How do you cover a greasy patch of protein when charged side chains crowd its edges? That is the problem posed by this target, a bacterial plasmid stabilization system protein, whose site mixes hydrophobic, acidic and basic residues across two helices and a strand.

Target sequence: MKLLVDPEALVEARNAAFYEDSQPGLGKAFLASVEVATEEIVRHPLMWRRIKGRFRRYLIPRFPYGLIYAIHENTIYVAAVMHLKRKPGYWIARTRRSLS

The starting design, a 93-residue helical minibinder: MDFFDEVFSVLKEKDSSAEEKAKKVAKILGKYYKDSDKVEKFIEEILSSDDAKEEIAAARKLMKVLSNEINEKKARSAFILALALLYSKYKNR

The predicted pose of the binder on its target:
């Protein structure tokens, strides 16, 4: 099982960690939660429900973000680290660039 | 989270250069993965660059190199390492 992370998802995760770090320690806590989330989706890729097309959302505990991923063959593709107030679907265009 | 804590401890050092930090992080990775000169180079590029586009490009290269050693643990570690490097550098600017 491979893990691919879209460059824009990496940017989103970094920006989220920085924003959360407005309180001391929360940036590091966010990174730890992303690590757990990544472990969970790799170990149990089908556990979380689809939210749009083939994409699923892992809700990151205690932070208002979701890890948006899809499964293609033996690959888990992380398309976004999405703030929950954003409209779902903006990351679909990324799929054309990353999975082609 | 011992691996992540070791890396984060190195990245917090106030008096070490980007080159020194990259060597230490690459040495930590050697405990868990076989390493190449490319890994140390990309870590140094992330830590030393002043251009956000170059930082993200170096982080992508690092993730790609580490993800080619395929198992679940290594693939997760590549993503988290790239995030830790970018976060630590951004926080310390």
């Amino acid at each position: 099982m491979k893990l691919l992370v879209d460059p824009e998802a990496l940017v989103e995760a970094r920006n989220a960690a920085f924003y959360e770090d407005s309180q001391p320690g929360l940036g590091k806590a966010f990174l730890a939660s992303v690590e757990v989330a990544t472990e969970e989706i790799v170990r149990h890729p089908l556990m979380w429900r689809r939210i749009k097309g083939r994409f699923r959302r892992y809700l990151i505990p205690r932070f208002p973000y979701g890890l948006i991923y899809a499964i293609h063959e033996n690959t888990i593709y992380v398309a976004a680290v999405m703030h929950l107030k954003r409209k779902p679907g903006y990351w679909i265009a990324r799929t054309r660039r990353s999975l082609s | 989270m011992d691996f992540f804590d070791e890396v984060f401890s190195v990245l917090k050092e106030k008096d070490s250069s980007a080159e020194e930090k990259a060597k230490k992080v690459a040495k930590i990775l050697g405990k868990y993965y076989k390493d190449s000169d490319k890994v140390e180079k990309f870590i140094e590029e992330i830590l030393s660059s002043d251009d956000a586009k170059e930082e993200i490009a170096a982080a992508r290269k690092l993730m790609k190199v580490l993800s080619n050693e395929i198992n679940e643990k290594k693939a997760r570690s590549a993503f988290i390492l790239a995030l830790a490097l970018l976060y630590s550098k951004y926080k310390n600017r």

Every structure and binding effect described here is a computational prediction, not a measurement. Each variant makes one substitution in the best design so far and is compared with it; only those that come out ahead are kept.

## Phe79 to Asn

Phe79, on the binder's fifth helix, rests against the target's Val5, Leu10, Val34 and Thr38. Asn comes out behind in the prediction. No reliable bound arrangement emerges, but a small polar amide probably suits this largely nonpolar pocket poorly.

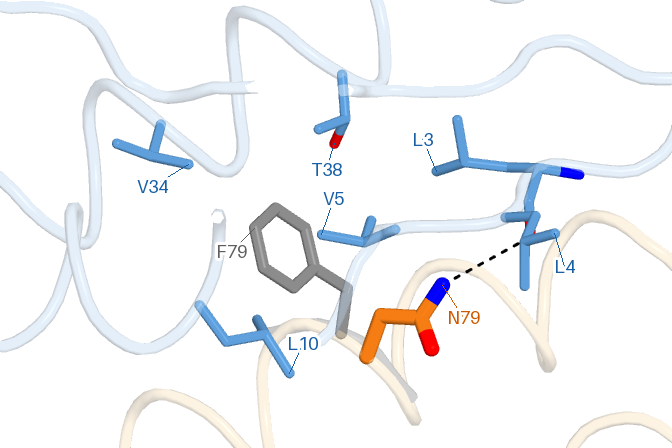
Phe79 to Asn, with the old side chain gray, the new one orange and target residues, including Val5, Leu10, Val34 and Thr38, blue. Throughout, dashed lines are the polar contacts of just the one model drawn; the discussion ignores those that don't recur across predictions.

## Ala82 to Glu

One turn along, the binder's Ala82 touches target Leu10. Glu is computed to be unfavorable. The binder's placement becomes uncertain, perhaps because a larger, charged group is hard to accommodate against leucine.

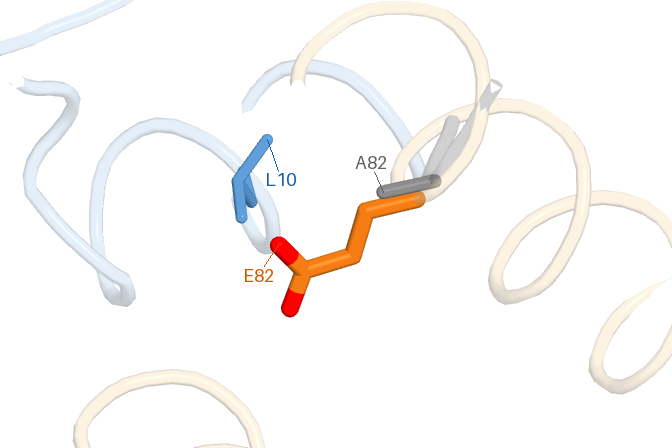
Ala82 to Glu beside target Leu10.

## Arg60 to Asp

Arg60, on the binder's fourth helix, lies against target Pro7. Asp is predicted to stabilize the complex greatly, and it is kept. It still touches Pro7, so the contacts do not explain the gain, though the charge reversal may improve the local electrostatics.

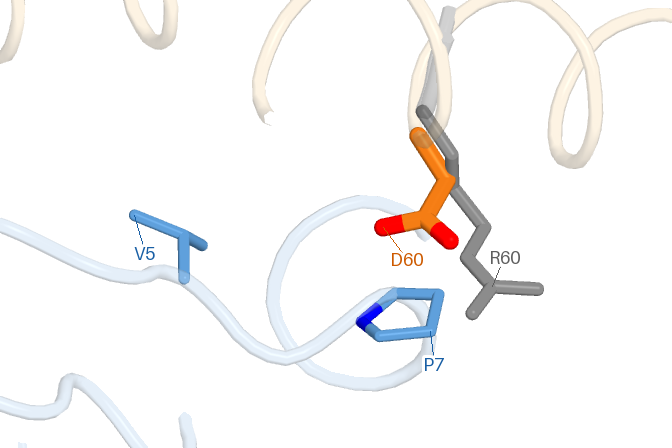
Arg60 to Asp with target Val5 and Pro7.

## Leu86 to Arg

Leu86, on the binder's fifth helix, meets target Leu10 and Arg14. The Arg variant comes out far behind in the prediction. It keeps both neighbors but brings a positive charge close to Arg14, making repulsion a likely contributor.

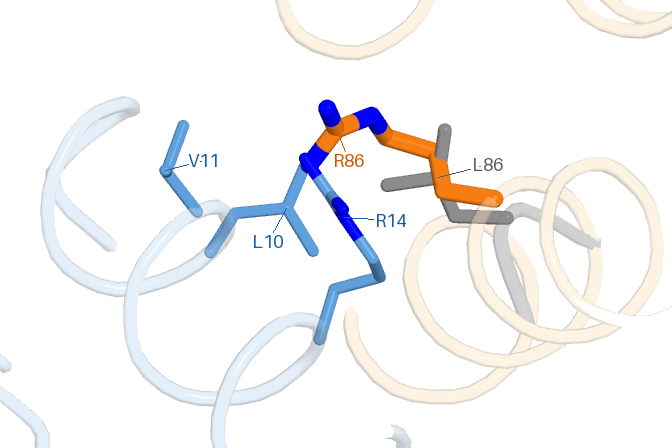
Leu86 to Arg near target Leu10, Val11 and Arg14.

## Leu86 to Asp

The same binder leucine, touching target Leu10 and Arg14, now becomes Asp. This is computed to be unfavorable. Asp forms a salt bridge with Arg14 but loses Leu10, suggesting that nonpolar coverage is worth more here than a charge pair.

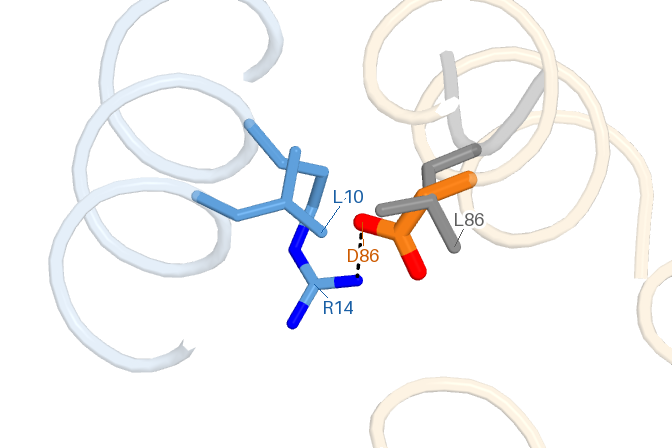
Leu86 to Asp with target Leu10 and Arg14.

## Leu83 to Met

The binder's Leu83 nestles among target Leu10, Ala13, Arg14 and Leu31. Met is predicted to destabilize the complex. It trades Arg14 for target Val34, and its flexible chain may fill the space between the target's helices less snugly than branched leucine.

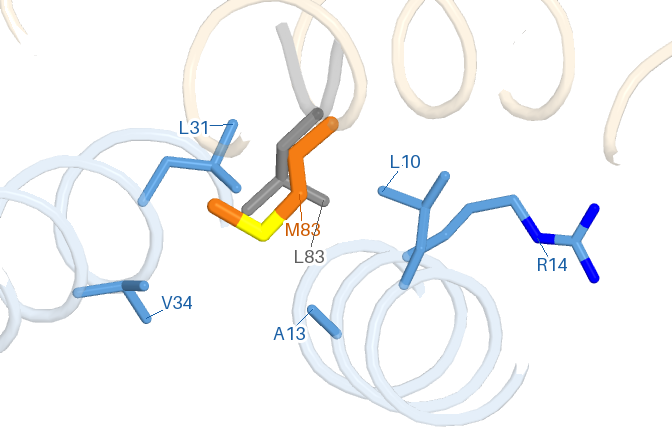
Leu83 to Met among target Leu10, Ala13, Arg14, Leu31 and Val34.

## Ala82 to Ser

Ser adds a hydroxyl to the binder's Ala82, next to target Leu10. The prediction puts this variant behind. The Leu10 contact survives, but binder Asp5 loses its salt bridge to target Lys28. As with Glu, polarity may be unwelcome against the leucine.

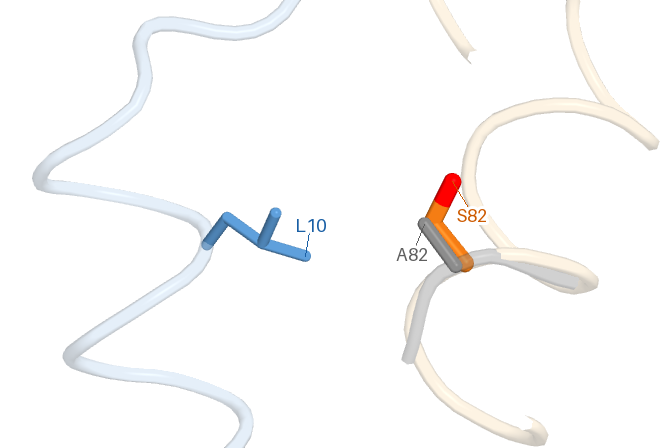
Ala82 to Ser beside target Leu10.

## Arg76 to Ala

Arg76, on the binder's fifth helix, forms a salt bridge with target Glu35 and lies along Thr38 and Glu39. Ala is computed to be strongly unfavorable. The modelled complex is too uncertain to interpret, but losing a long, positive side chain beside two acids is a plausible cause.

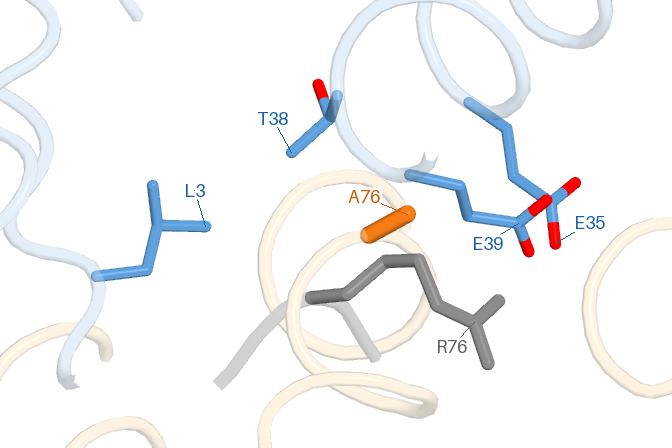
Arg76 to Ala with target Leu3, Glu35, Thr38 and Glu39.

## Phe79 to Leu

Leu replaces the binder's Phe79 ring amid target Val5, Leu10, Val34 and Thr38. It comes out behind in the prediction. Leu picks up target Leu3 but lets go of Leu10 and Val34, so this pocket seems to need bulk as well as hydrophobicity.

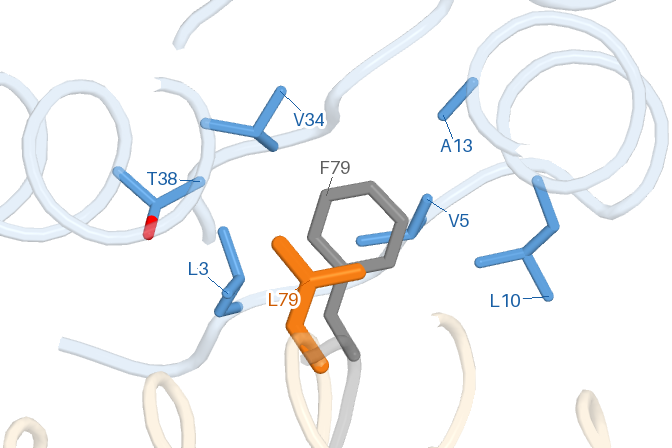
Phe79 to Leu among target Leu3, Val5, Leu10, Val34 and Thr38.

## Ala75 to Gln

Ala75, early in the binder's fifth helix, only grazes target Leu3. Gln is computed to be favorable and carries forward. It makes no lasting contact with the target in this model, leaving the gain unexplained.

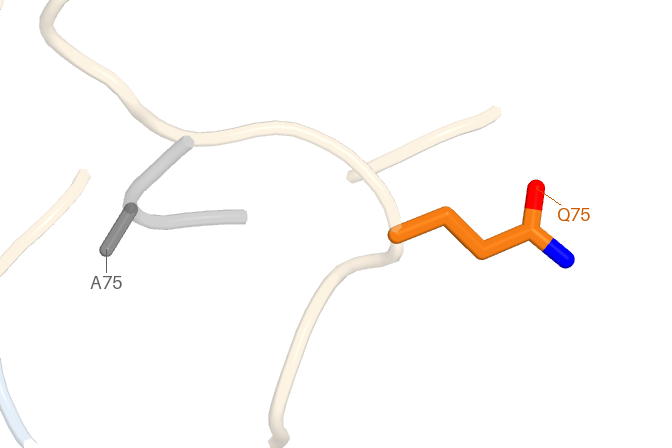
Ala75 to Gln, with the old binder overlaid on the new pose and no target residue close enough to draw.

## Phe42 to Pro

Phe42, in the binder's third helix, has no consistent partner on the target. Pro is predicted to stabilize the complex and is retained. It has no partner either, but binder Gln75 now touches target Lys2 and hydrogen-bonds to the Leu3 backbone, while binder Arg76 loses its salt bridge to target Glu35. Proline often bends helices, so the effect may come from a shift in the binder's shape.

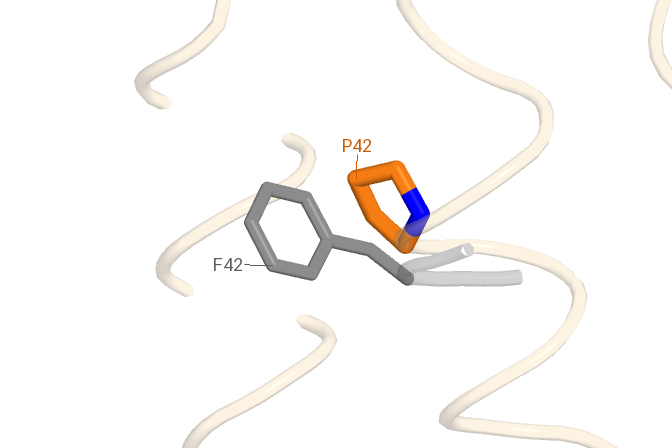
Phe42 to Pro, with no target residue near enough to show.

## Arg76 to Ala in a new setting

With Gln75 and Pro42 in place, binder Arg76 contacts target Leu3, Thr38 and Glu39. Ala again comes out far behind in the prediction. It touches target Glu35, Thr38 and Glu39 but misses Leu3. Since the salt bridge is already absent, arginine's value probably lies in its reach and its general attraction to this acidic patch.

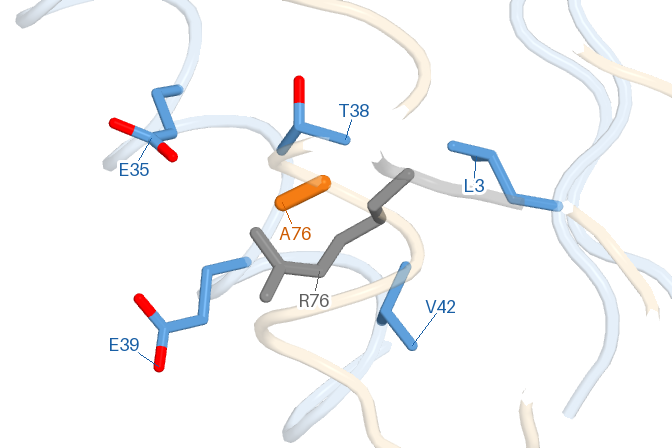
Arg76 to Ala near target Leu3, Glu35, Thr38, Glu39 and Val42.

## Arg76 to Phe

An aromatic ring now replaces binder Arg76 beside target Leu3, Thr38 and Glu39. It is predicted to destabilize the complex severely. Phe merely brushes target Glu35, and binder Gln75 loses its hydrogen bond to Leu3. Bulk alone apparently cannot stand in for a flexible, positive chain.

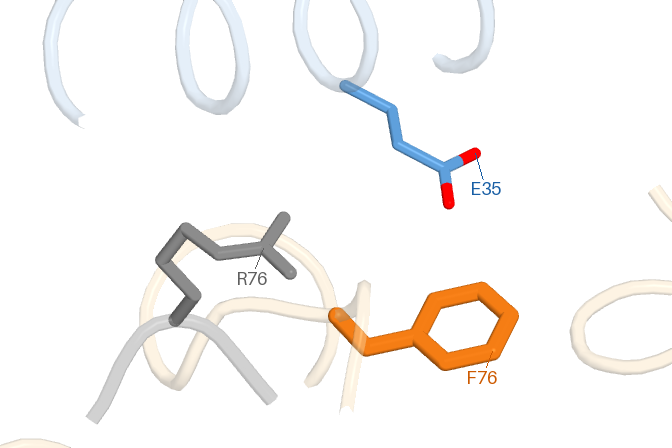
Arg76 to Phe near target Glu35, with the old binder overlaid on the new pose.

## Tyr90 to Glu

Tyr90, late in the binder's fifth helix, leans on target Arg14 and Phe18. Glu comes out ahead in the prediction and is kept. It holds on to Phe18 and forms a salt bridge with Arg14, while binder Glu72 gains a backbone hydrogen bond to target Met1. Unlike Asp at binder position 86, this acid pairs with Arg14 without sacrificing a Leu10 contact, which may explain the difference.

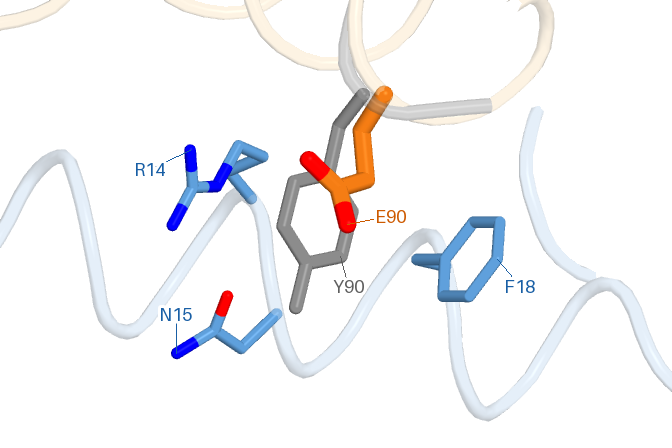
Tyr90 to Glu with target Arg14, Asn15 and Phe18.

## Ser67 to Trp

Ser67, on the binder's fourth helix, makes a backbone hydrogen bond to target Lys2. Trp is computed to be unfavorable. It keeps that bond and settles against target Lys2 and Leu4, but binder Ile70 and Glu72 lose their hold on target Met1. The large ring may nudge the strand out of place.

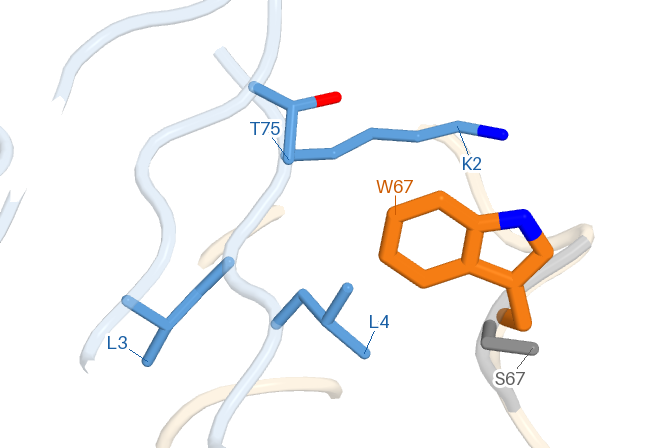
Ser67 to Trp near target Lys2, Leu3, Leu4 and Thr75.

## Lys12 to Asp

Lys12, on the binder's first helix, has no persistent target contact in the best design so far. Asp leaves the prediction essentially unchanged and is not kept. It also finds no partner, which fits a peripheral position, although binder Asp2 loses a salt bridge to target Lys28.

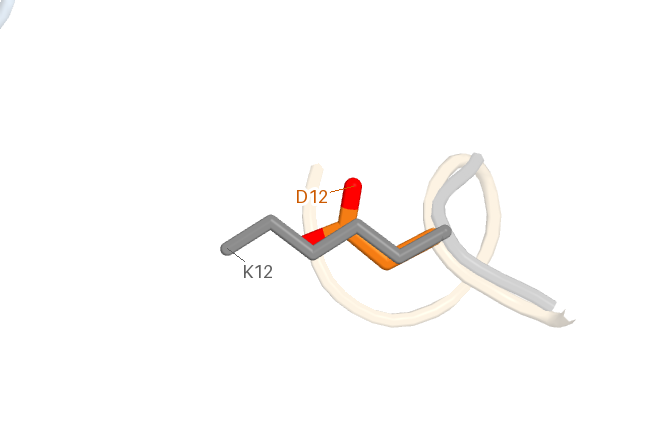
Lys12 to Asp, with no target residue close enough to draw.

## Met63 to Ile

Met63, on the binder's fourth helix, covers target Val5 and Leu10. Ile is predicted to destabilize the complex. It touches the same pair, but binder Ile70 and Glu72 release target Met1, and binder Phe8 leaves target Leu31. The stiffer, branched side chain may change how the binder sits.

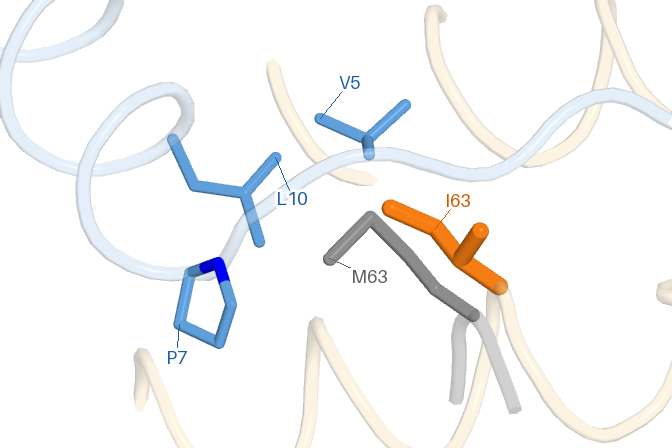
Met63 to Ile with target Val5, Pro7 and Leu10.

## What this target wants

The best design overall combines Arg60 to Asp, Ala75 to Gln, Phe42 to Pro and Tyr90 to Glu. It comes out far ahead of the start in the prediction, with a confidently modelled interface.

Final sequence: MDFFDEVFSVLKEKDSSAEEKAKKVAKILGKYYKDSDKVEKPIEEILSSDDAKEEIAAADKLMKVLSNEINEKKQRSAFILALALLYSKEKNR

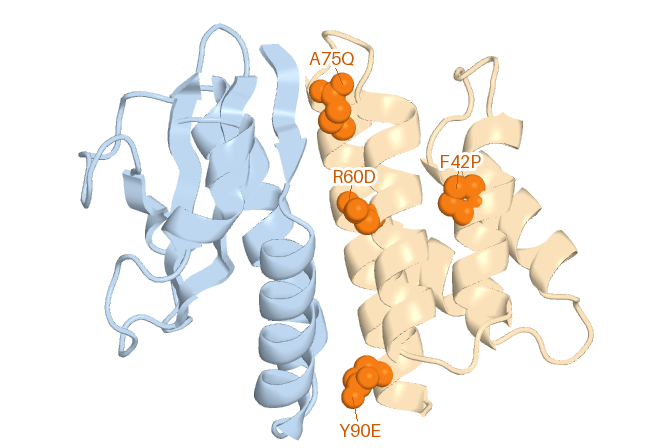
The final complex, with the target pale blue, the binder pale orange and side chains that differ from the start as orange spheres.

The predictions favor a nonpolar center carried mainly by the binder's fifth helix: a large ring at 79, a small Ala at 82 and leucines at 83 and 86, supported by flexible Met63 on the fourth helix. All five touch target Leu10.

Around that center, they favor complementary charges, with binder Arg76 beside target Glu39 and binder Glu90 paired with target Arg14. Binder Tyr87 and Lys91 also engage target Asp21, and binder Asp2 and Asp5 meet target Lys28, though no variant changes those positions. The binder's Asp60, Gln75 and Pro42 are favored for less clear reasons, with Asp60 giving the largest predicted gain.

The predictions argue against polar groups at binder positions 79, 82 and 86, especially a positive charge beside target Arg14, and against trading binder Arg76 for a small or aromatic residue. They also disfavor a bulky ring at 67 and even conservative hydrophobic swaps at 63, 79 and 83, where shape appears to matter alongside greasiness.